# A nanobody against the Holliday junction resolvase RecU

The starting design is a nanobody that sits with its CDR1 and CDR3 loops against a largely helical surface of RecU, a Holliday junction resolvase from Eubacteriales.

Target sequence: MSNKSTGTAFEREFSQMLSDNGFWAHCLSDNRNGQPFDVIAARNGATYVFDCKDCQGDAFLLSRIEENQHNAMTLWSMTGNKQGLFVVRIQETVIIVPHRMLTIMKENGSKQVRYKELLRCGRTFNQWMEHQNKLDKQVTQCR

Starting nanobody: QVQLQESGGGLVQPGGSLRLSCAASGTPFSLLEMGWYRQAPGKERELVASITSNGSTKYAESVEGRFTISRDNVKNTLYLQMNSLKPEDTAMYYCRDEIFDSWGQGTQVTVSS

This is the structural model for those sequences.
């Protein structure tokens, strides 16, 4: 396995979490030159792209959002898709944070986001799944 | 999680005014980008107005000059001031959080003589 095996393991774990919840999910191929995002998934006519960040401490450094990742997420959002998502594992918790939220924090001068702030400015995986289920219900009712 | 609740809809005569409110909870409201959308029967939901976290606004062409979006970050509330109302403004109006893609349940606005 490459020197990136820990990050690859989390990407596969997250992909499996999505699959267990009814998503079609796929890990993109490992690229030694970097890649714009790690997981693509779809359910009920919506497609999502994710970048996975596994954190060992209590802070997510915003410098870990590389320029190519930011540009790829920006381009993705311009295609009419739902915005890209950062999946941050921190303090044994998986927190899903919209790309736009992190951009706003960085524009406001933040250099890092601590665990408790991530909980306020993101969704845990279970909260994100609850929201996805609400969106499915709203689409059905509006039809 | 973001929770949104609209209020202030009702029946109004053409040329009248209404002010819609959207109470937000469950996340730092001041960081959100927010929007008002509307949906008339048989039509697609459309953006009416949006406001960034820094207060920059955008409006649909059909409402520009008549509607004003604003926010109160102390009260965690989004507003839509609707003036010079026309029958074609009749719709269900929805508050949306553009960051987390959360929607309120809507408030009905009916413009009729």
């Amino acid at each position: 396995m490459s020197n990136k095996s820990t990050g690859t393991a989390f990407e596969r774990e997250f992909s499996q979490m999505l699959s267990d919840n009814g998503f079609w999910a796929h890990c993109l191929s490992d690229n030694r030159n970097g890649q714009p995002f790690d997981v693509i998934a779809a359910r009920n006519g919506a497609t999502y792209v994710f970048d996975c960040k596994d954190c060992q401490g209590d802070a997510f450094l915003l410098s870990r959002i590389e320029e190519n990742q930011h540009n790829a997420m920006t381009l993705w959002s311009m295609t009419g898709n739902k915005q890209g998502l950062f999946v941050v594992r921190i303090q044994e918790t998986v927190i899903i944070v919209p790309h736009r939220m992190l951009t706003i924090m960085k524009e406001n001068g933040s250099k890092q986001v601590r665990y408790k702030e991530l909980l306020r400015c993101g969704r845990t995986f279970n909260q994100w799944m609850e929201h996805q289920n609400k969106l499915d219900k709203q689409v059905t009712q509006c039809r | 999680q973001v929770q949104l609740q609209e209020s202030g809809g009702g029946l109004v005569q053409p040329g009248g005014s209404l002010r819609l409110s959207c109470a937000a909870s469950g996340t730092p409201f001041s960081l959100l980008e927010m929007g008002w959308y509307r949906q008339a029967p048989g039509k697609e939901r459309e953006l009416v107005a949006s406001i960034t976290s820094n207060g920059s606004t955008k409006y649909a062409e059909s409402v520009e000059g008549r509607f004003t979006i604003s926010r109160d970050n102390v009260k965690n509330t989004l507003y839509l001031q609707m003036n010079s109302l026309k029958p074609e403004d009749t719709a269900m109006y929805y508050c949306r959080d553009e960051i987390f893609d959360s929607w309120g349940q809507g408030t009905q606005v009916t413009v009729s003589s």

Numbering is sequential along each chain, rather than following an antibody scheme. In CDR1, Pro28 rests on the target's Arg120 and Cys121, Leu31 lies against its Met101 and Ile104, and Glu33 forms a salt bridge with its Arg100. In CDR3, Ile99 and Phe100 cover the target's Pro98 and Met101, while Asp101 pairs with its Lys82. All structures and outcomes here come from computation, not from experiment. Every mutation is in the nanobody, and each design is built on and compared with the best so far, called the current lead.

## CDR1 and the target's helices

The first design changes proline 28 to tyrosine and serine 102 to leucine, and predicted binding is weaker. Tyr28 keeps proline's partners and adds a hydrogen bond to the target's Glu117, but Leu102 cannot make serine's hydrogen bond to target Arg123. The binder's Gln1 and Thr27 also lose contacts. Either mutation could be responsible.

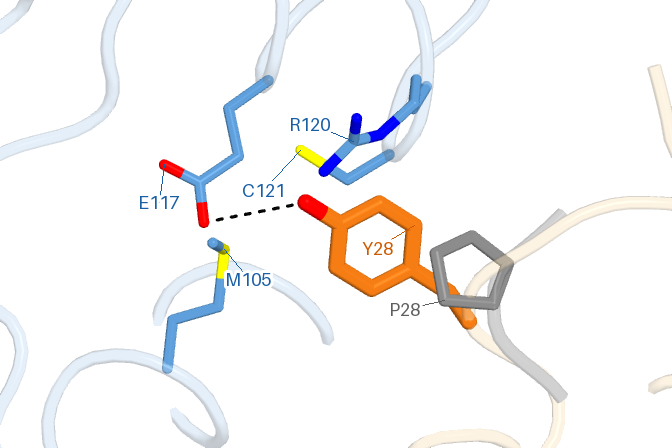
Proline 28 to tyrosine near target Glu117, Arg120 and Cys121, with the old side chain gray, the new one orange and target residues blue. Each close-up shows one of several predicted models, with close polar atoms joined by dashes; only those that persist from model to model count as bonds in the text.

Mutating leucine 31 to tyrosine is predicted to be neutral. The ring keeps the target's Met101 and Ile104 and also reaches Met105, so this hydrophobic patch seems to accept a larger residue without rewarding it. The starting design remains the current lead.

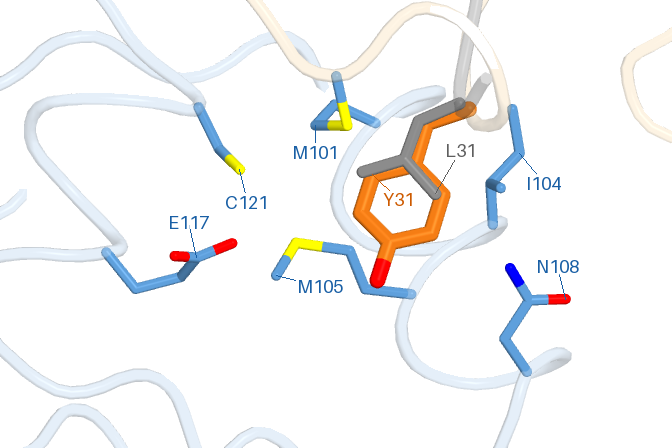
Leucine 31 to tyrosine beside target Met101, Ile104 and Met105.

## CDR3 and the surface around Pro98 and Lys82

Threonine 27 to tyrosine, together with aspartate 101 to lysine, is predicted to be strongly deleterious. The complex cannot be modelled reliably. Threonine had hydrogen-bonded to the backbone of target Arg120, and lysine would put a positive charge where aspartate paired with target Lys82. Repulsion is plausible, though the two effects cannot be separated.

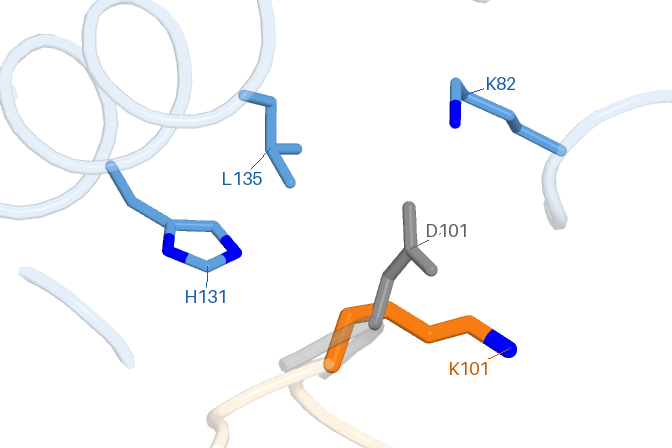
Aspartate 101 to lysine near target Lys82, His131 and Leu135.

Changing isoleucine 99 to glutamate is predicted to diminish binding sharply. Again, no dependable pose emerges. Isoleucine lay against the target's Pro98, Arg100 and Met101, and a carboxylate probably suits that largely nonpolar contact poorly, even with an arginine nearby.

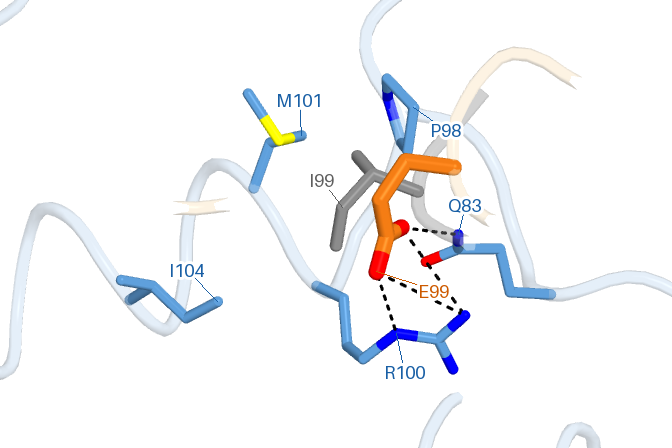
Isoleucine 99 to glutamate among target Pro98, Arg100 and Met101.

With isoleucine 99 to valine, predicted binding is much weaker. Valine keeps the backbone hydrogen bond to target Gln83 and still touches Pro98 and Met101, but no longer packs against Arg100. The binder's Thr27 and Pro28 also lose hold of target Arg120. So large a cost for one carbon suggests that exact fit matters here.

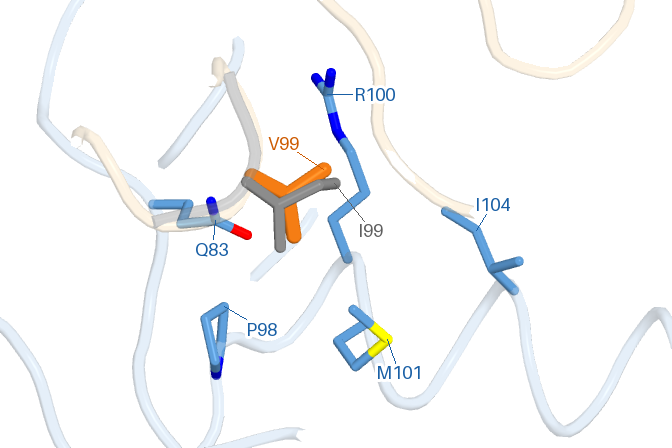
Isoleucine 99 to valine beside target Gln83, Pro98, Arg100 and Met101.

Aspartate 101 to glutamate is predicted to be beneficial, and this design becomes the current lead. The salt bridge to target Lys82 persists, while the backbone hydrogen bond to target His131 disappears. The longer side chain may reach the lysine more comfortably, but the contacts alone do not explain the gain.

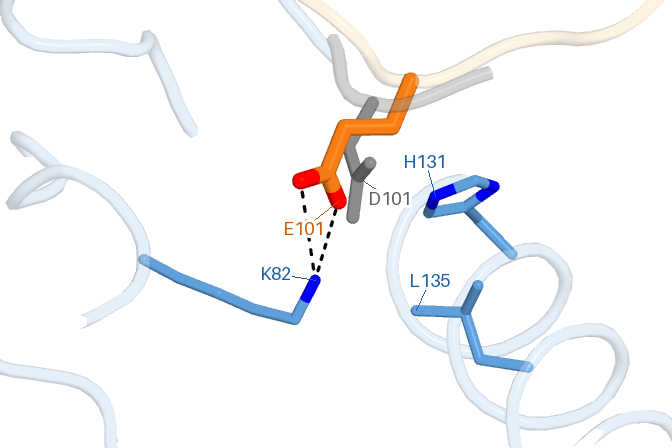
Aspartate 101 to glutamate near target Lys82 and His131.

Mutating phenylalanine 100 to leucine is predicted to boost binding, so it joins Glu101 in the current lead. Leucine keeps the target's Pro98, Met101 and Gly122 and the backbone hydrogen bond to Arg123, although it has fewer partners than the ring did. Meanwhile, the binder's Pro28 gains contact with target Met101. A smaller hydrophobic residue may let both loops settle better.

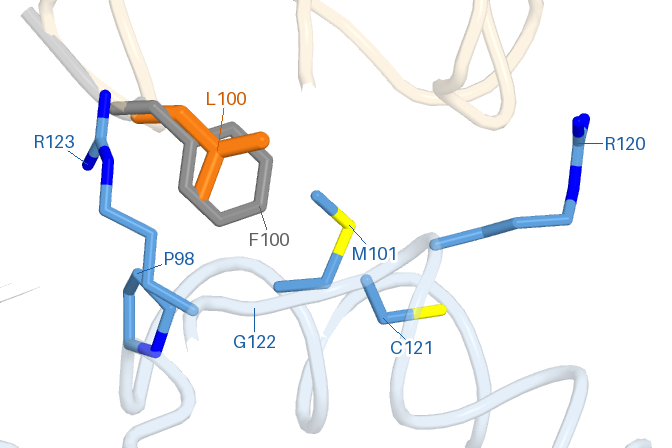
Phenylalanine 100 to leucine among target Pro98, Met101, Gly122 and Arg123.

## The two loops around Met101

Glycine 26 to glutamate, combined with leucine 31 to glycine, is predicted to be deleterious. Glu26 gains a salt bridge to target Arg120, but Gly31 only grazes Ile104, where leucine had covered the target's Met101, Ile104 and Met105. The nanobody shifts, and its Pro28 leaves target Arg120 and Cys121. Lost packing may outweigh the new charge pair, though neither mutation is tested alone.

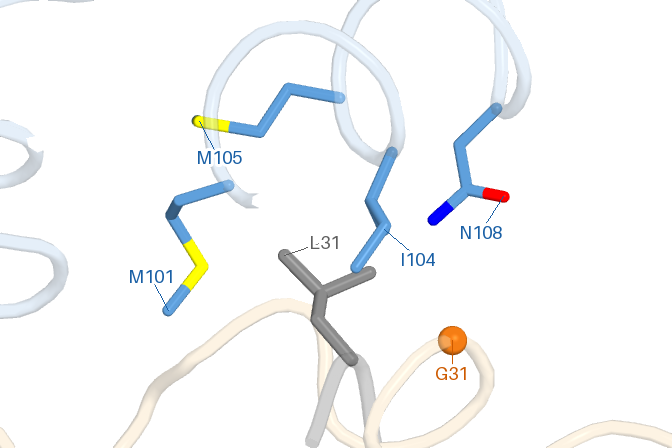
Leucine 31 to glycine beside target Met101, Ile104 and Met105.

Predicted binding weakens when the mutation is leucine 100 to glutamate. The backbone still hydrogen-bonds to target Arg123, and now to His131 too, but the side chain gives up Pro98 and Gly122, keeping only Met101. This site appears to prefer a nonpolar occupant.

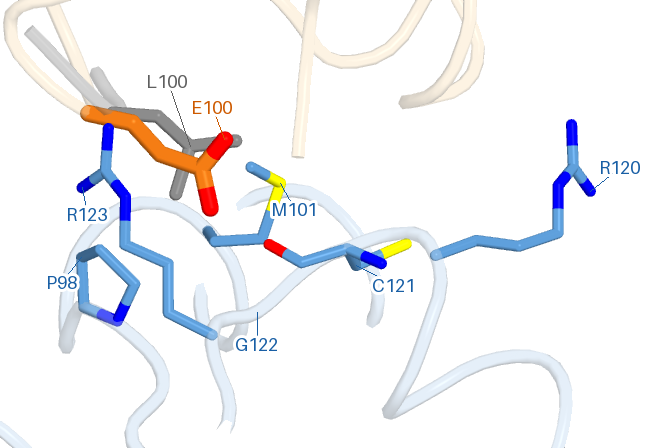
Leucine 100 to glutamate near target Pro98, Met101 and Gly122.

Glutamate 101 to leucine is also predicted to diminish binding. Leucine restores a backbone hydrogen bond to target His131 but has no charge to offer Lys82. In this model of the current lead, glutamate only brushes that lysine, so a loose electrostatic attraction is a tentative explanation.

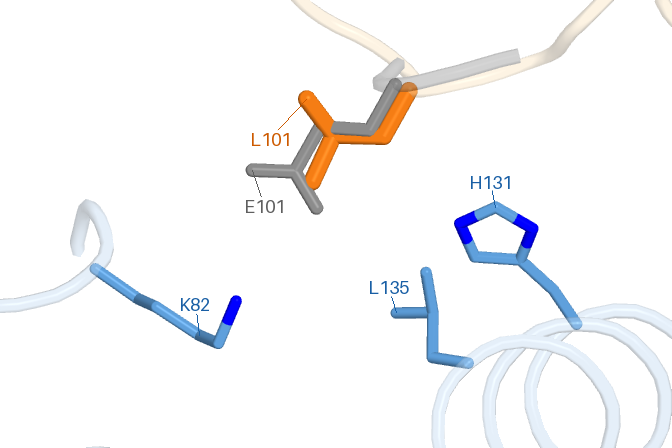
Glutamate 101 to leucine near target Lys82, His131 and Leu135.

For leucine 31 to glutamine, predicted binding is weaker. Glutamine keeps target Ile104 and adds a hydrogen bond to Asn108, but lets go of Met101 and Met105. The polar contact apparently fails to repay the lost hydrophobic packing.

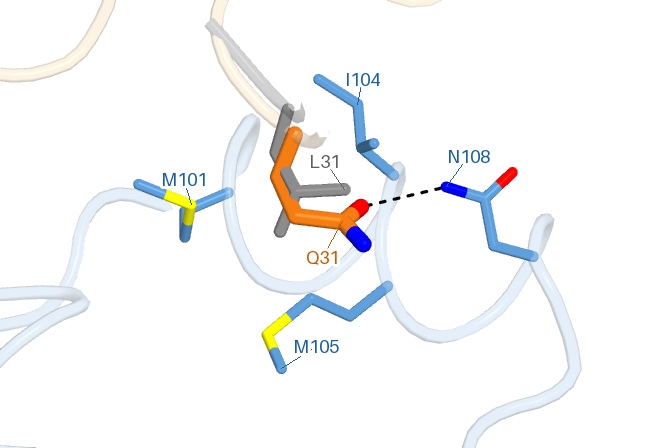
Leucine 31 to glutamine beside target Met101, Ile104, Met105 and Asn108.

Pairing serine 30 to methionine with leucine 31 to tyrosine is predicted to be beneficial, and both mutations enter the current lead. Tyr31 lies along the target's Ile104, Met105 and Asn108, giving up Met101. Neither serine nor methionine at position 30 touches the target consistently. Tyrosine alone was neutral in the starting design, but CDR3 has since changed, so the gain cannot be assigned to either mutation.

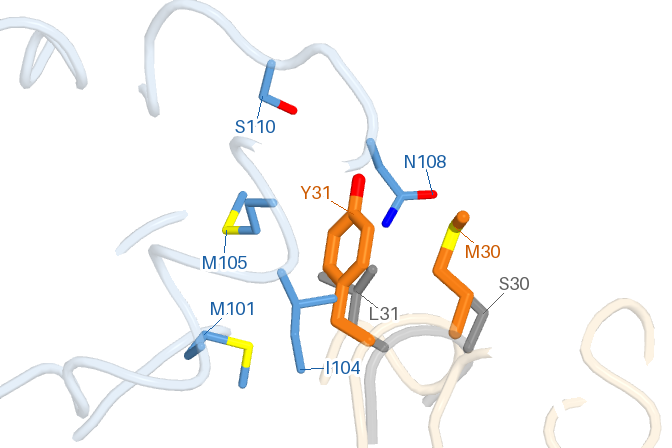
Serine 30 to methionine and leucine 31 to tyrosine near target Ile104, Met105 and Asn108.

Isoleucine 99 to arginine is predicted to be strongly deleterious. No reliable pose is found. A long, positive side chain would probably fit poorly where isoleucine nestles against the target's Pro98 and Met101, and it could repel target Arg100.

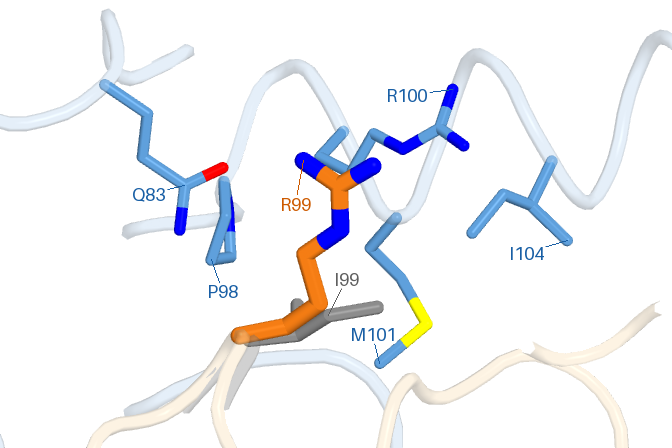
Isoleucine 99 to arginine, laid onto the earlier design's pose, near target Pro98, Arg100 and Met101.

Glycine 26 to proline with tyrosine 31 to aspartate makes predicted binding far weaker. Pro26 gains packing against target Arg120, and Asp31 hydrogen-bonds to Asn108, but the ring's contacts with Ile104 and Met105 vanish. The binder's Pro28 also loses target Met101 and Cys121. This echoes the glutamine result, although proline may also distort the loop.

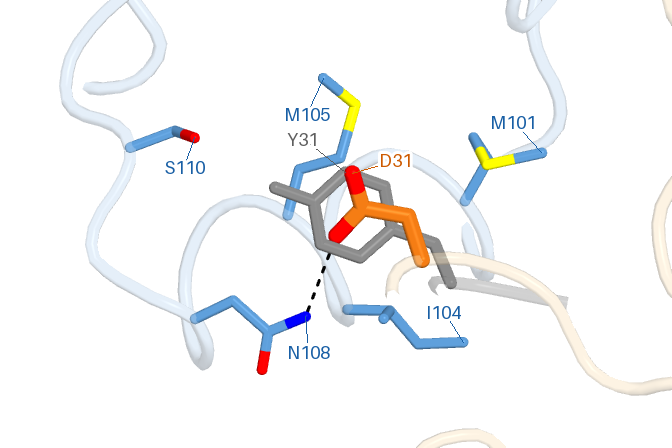
Tyrosine 31 to aspartate beside target Ile104, Met105 and Asn108.

## Gln83, Arg100 and the Arg120 edge

Mutating glutamate 98 to threonine is predicted to be neutral, leaving the current lead in place. Both residues only skim target Gln83. Elsewhere, the binder's Thr27 and Glu101 gain hydrogen bonds while Ser102 loses its own, with no evident net effect.

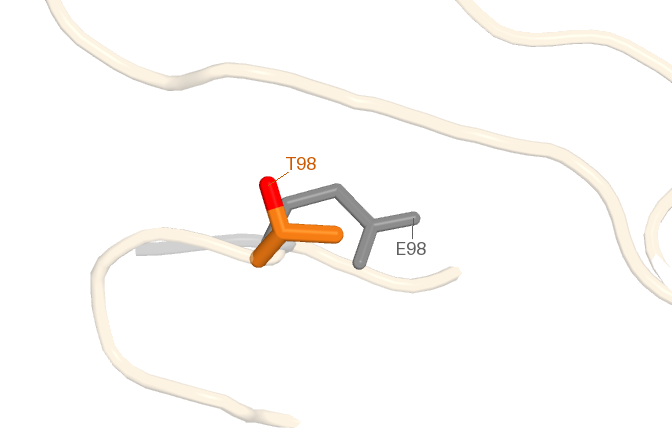
Glutamate 98 to threonine, with no target residue close enough to be drawn.

Tyrosine 31 to leucine plus isoleucine 99 to glutamate is predicted to diminish binding. Leu31 regains target Met101 and leaves Asn108. Glu99 forms a salt bridge with target Arg100 and a hydrogen bond to Gln83, but loses Pro98, while the binder's Leu100 loses target Met101. The earlier glutamate result casts suspicion on position 99, though the change at 31 may contribute.

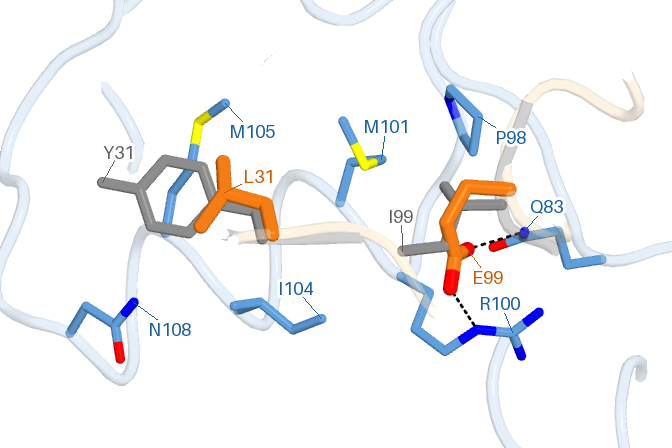
Tyrosine 31 to leucine and isoleucine 99 to glutamate near target Gln83, Pro98, Arg100 and Met101.

Proline 28 to tyrosine, this time alone, leaves predicted binding essentially unchanged and is not carried forward. The ring keeps target Arg120 and Cys121 and trades Met101 for Glu117. This hints that Leu102 caused the first design's loss, although the background differs.

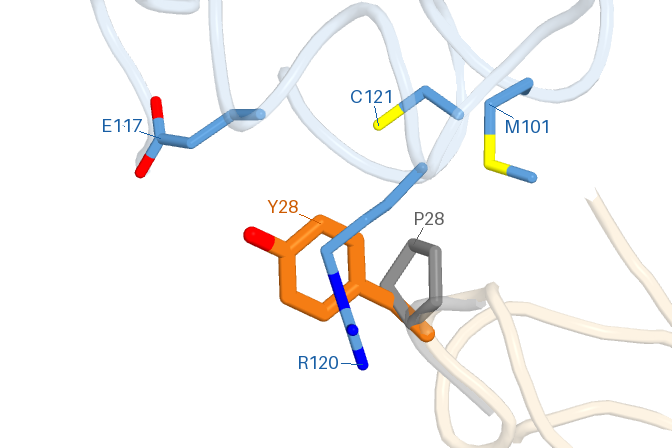
Proline 28 to tyrosine beside target Met101, Glu117, Arg120 and Cys121.

## The interface as a whole

The best design carries serine 30 to methionine, leucine 31 to tyrosine, phenylalanine 100 to leucine and aspartate 101 to glutamate. Its predicted binding is far stronger than that of the starting design, and its interface is modelled with confidence.

Final nanobody: QVQLQESGGGLVQPGGSLRLSCAASGTPFMYLEMGWYRQAPGKERELVASITSNGSTKYAESVEGRFTISRDNVKNTLYLQMNSLKPEDTAMYYCRDEILESWGQGTQVTVSS

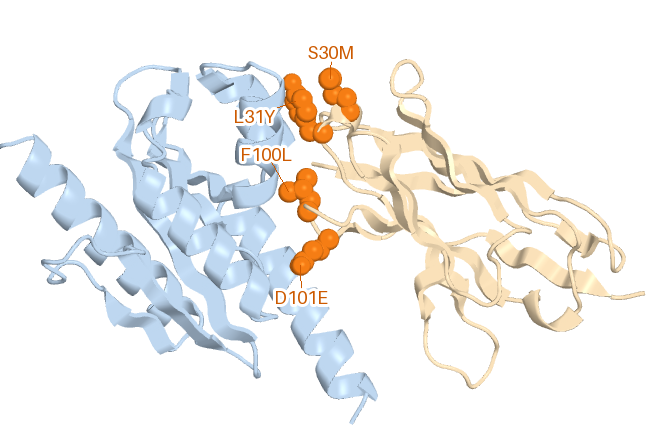
The final complex, with the target pale blue, the binder pale orange and the side chains that differ from the start as orange spheres.

The predictions favor a closely fitted hydrophobic core over the target's Pro98 and Met101, with isoleucine at binder position 99 and leucine at 100. Position 31 does best with a substantial, largely nonpolar side chain against target Ile104 and Met105; the best design has tyrosine there, alongside Met30, whose role is unexplained. Position 28 accepts proline or tyrosine against target Arg120 and Cys121.

Around that core, the predictions favor an acid at binder position 101, preferably glutamate, facing target Lys82. The best design also retains the Glu33 salt bridge to target Arg100 and the Ser102 hydrogen bond to target Arg123, though neither is tested in isolation. The changes to avoid are shortening or charging position 99, placing an acid at 100, removing the acid at 101, and making 31 tiny or strongly polar. Against this target, designs that trade hydrophobic packing for a new hydrogen bond or salt bridge are repeatedly predicted to bind more weakly.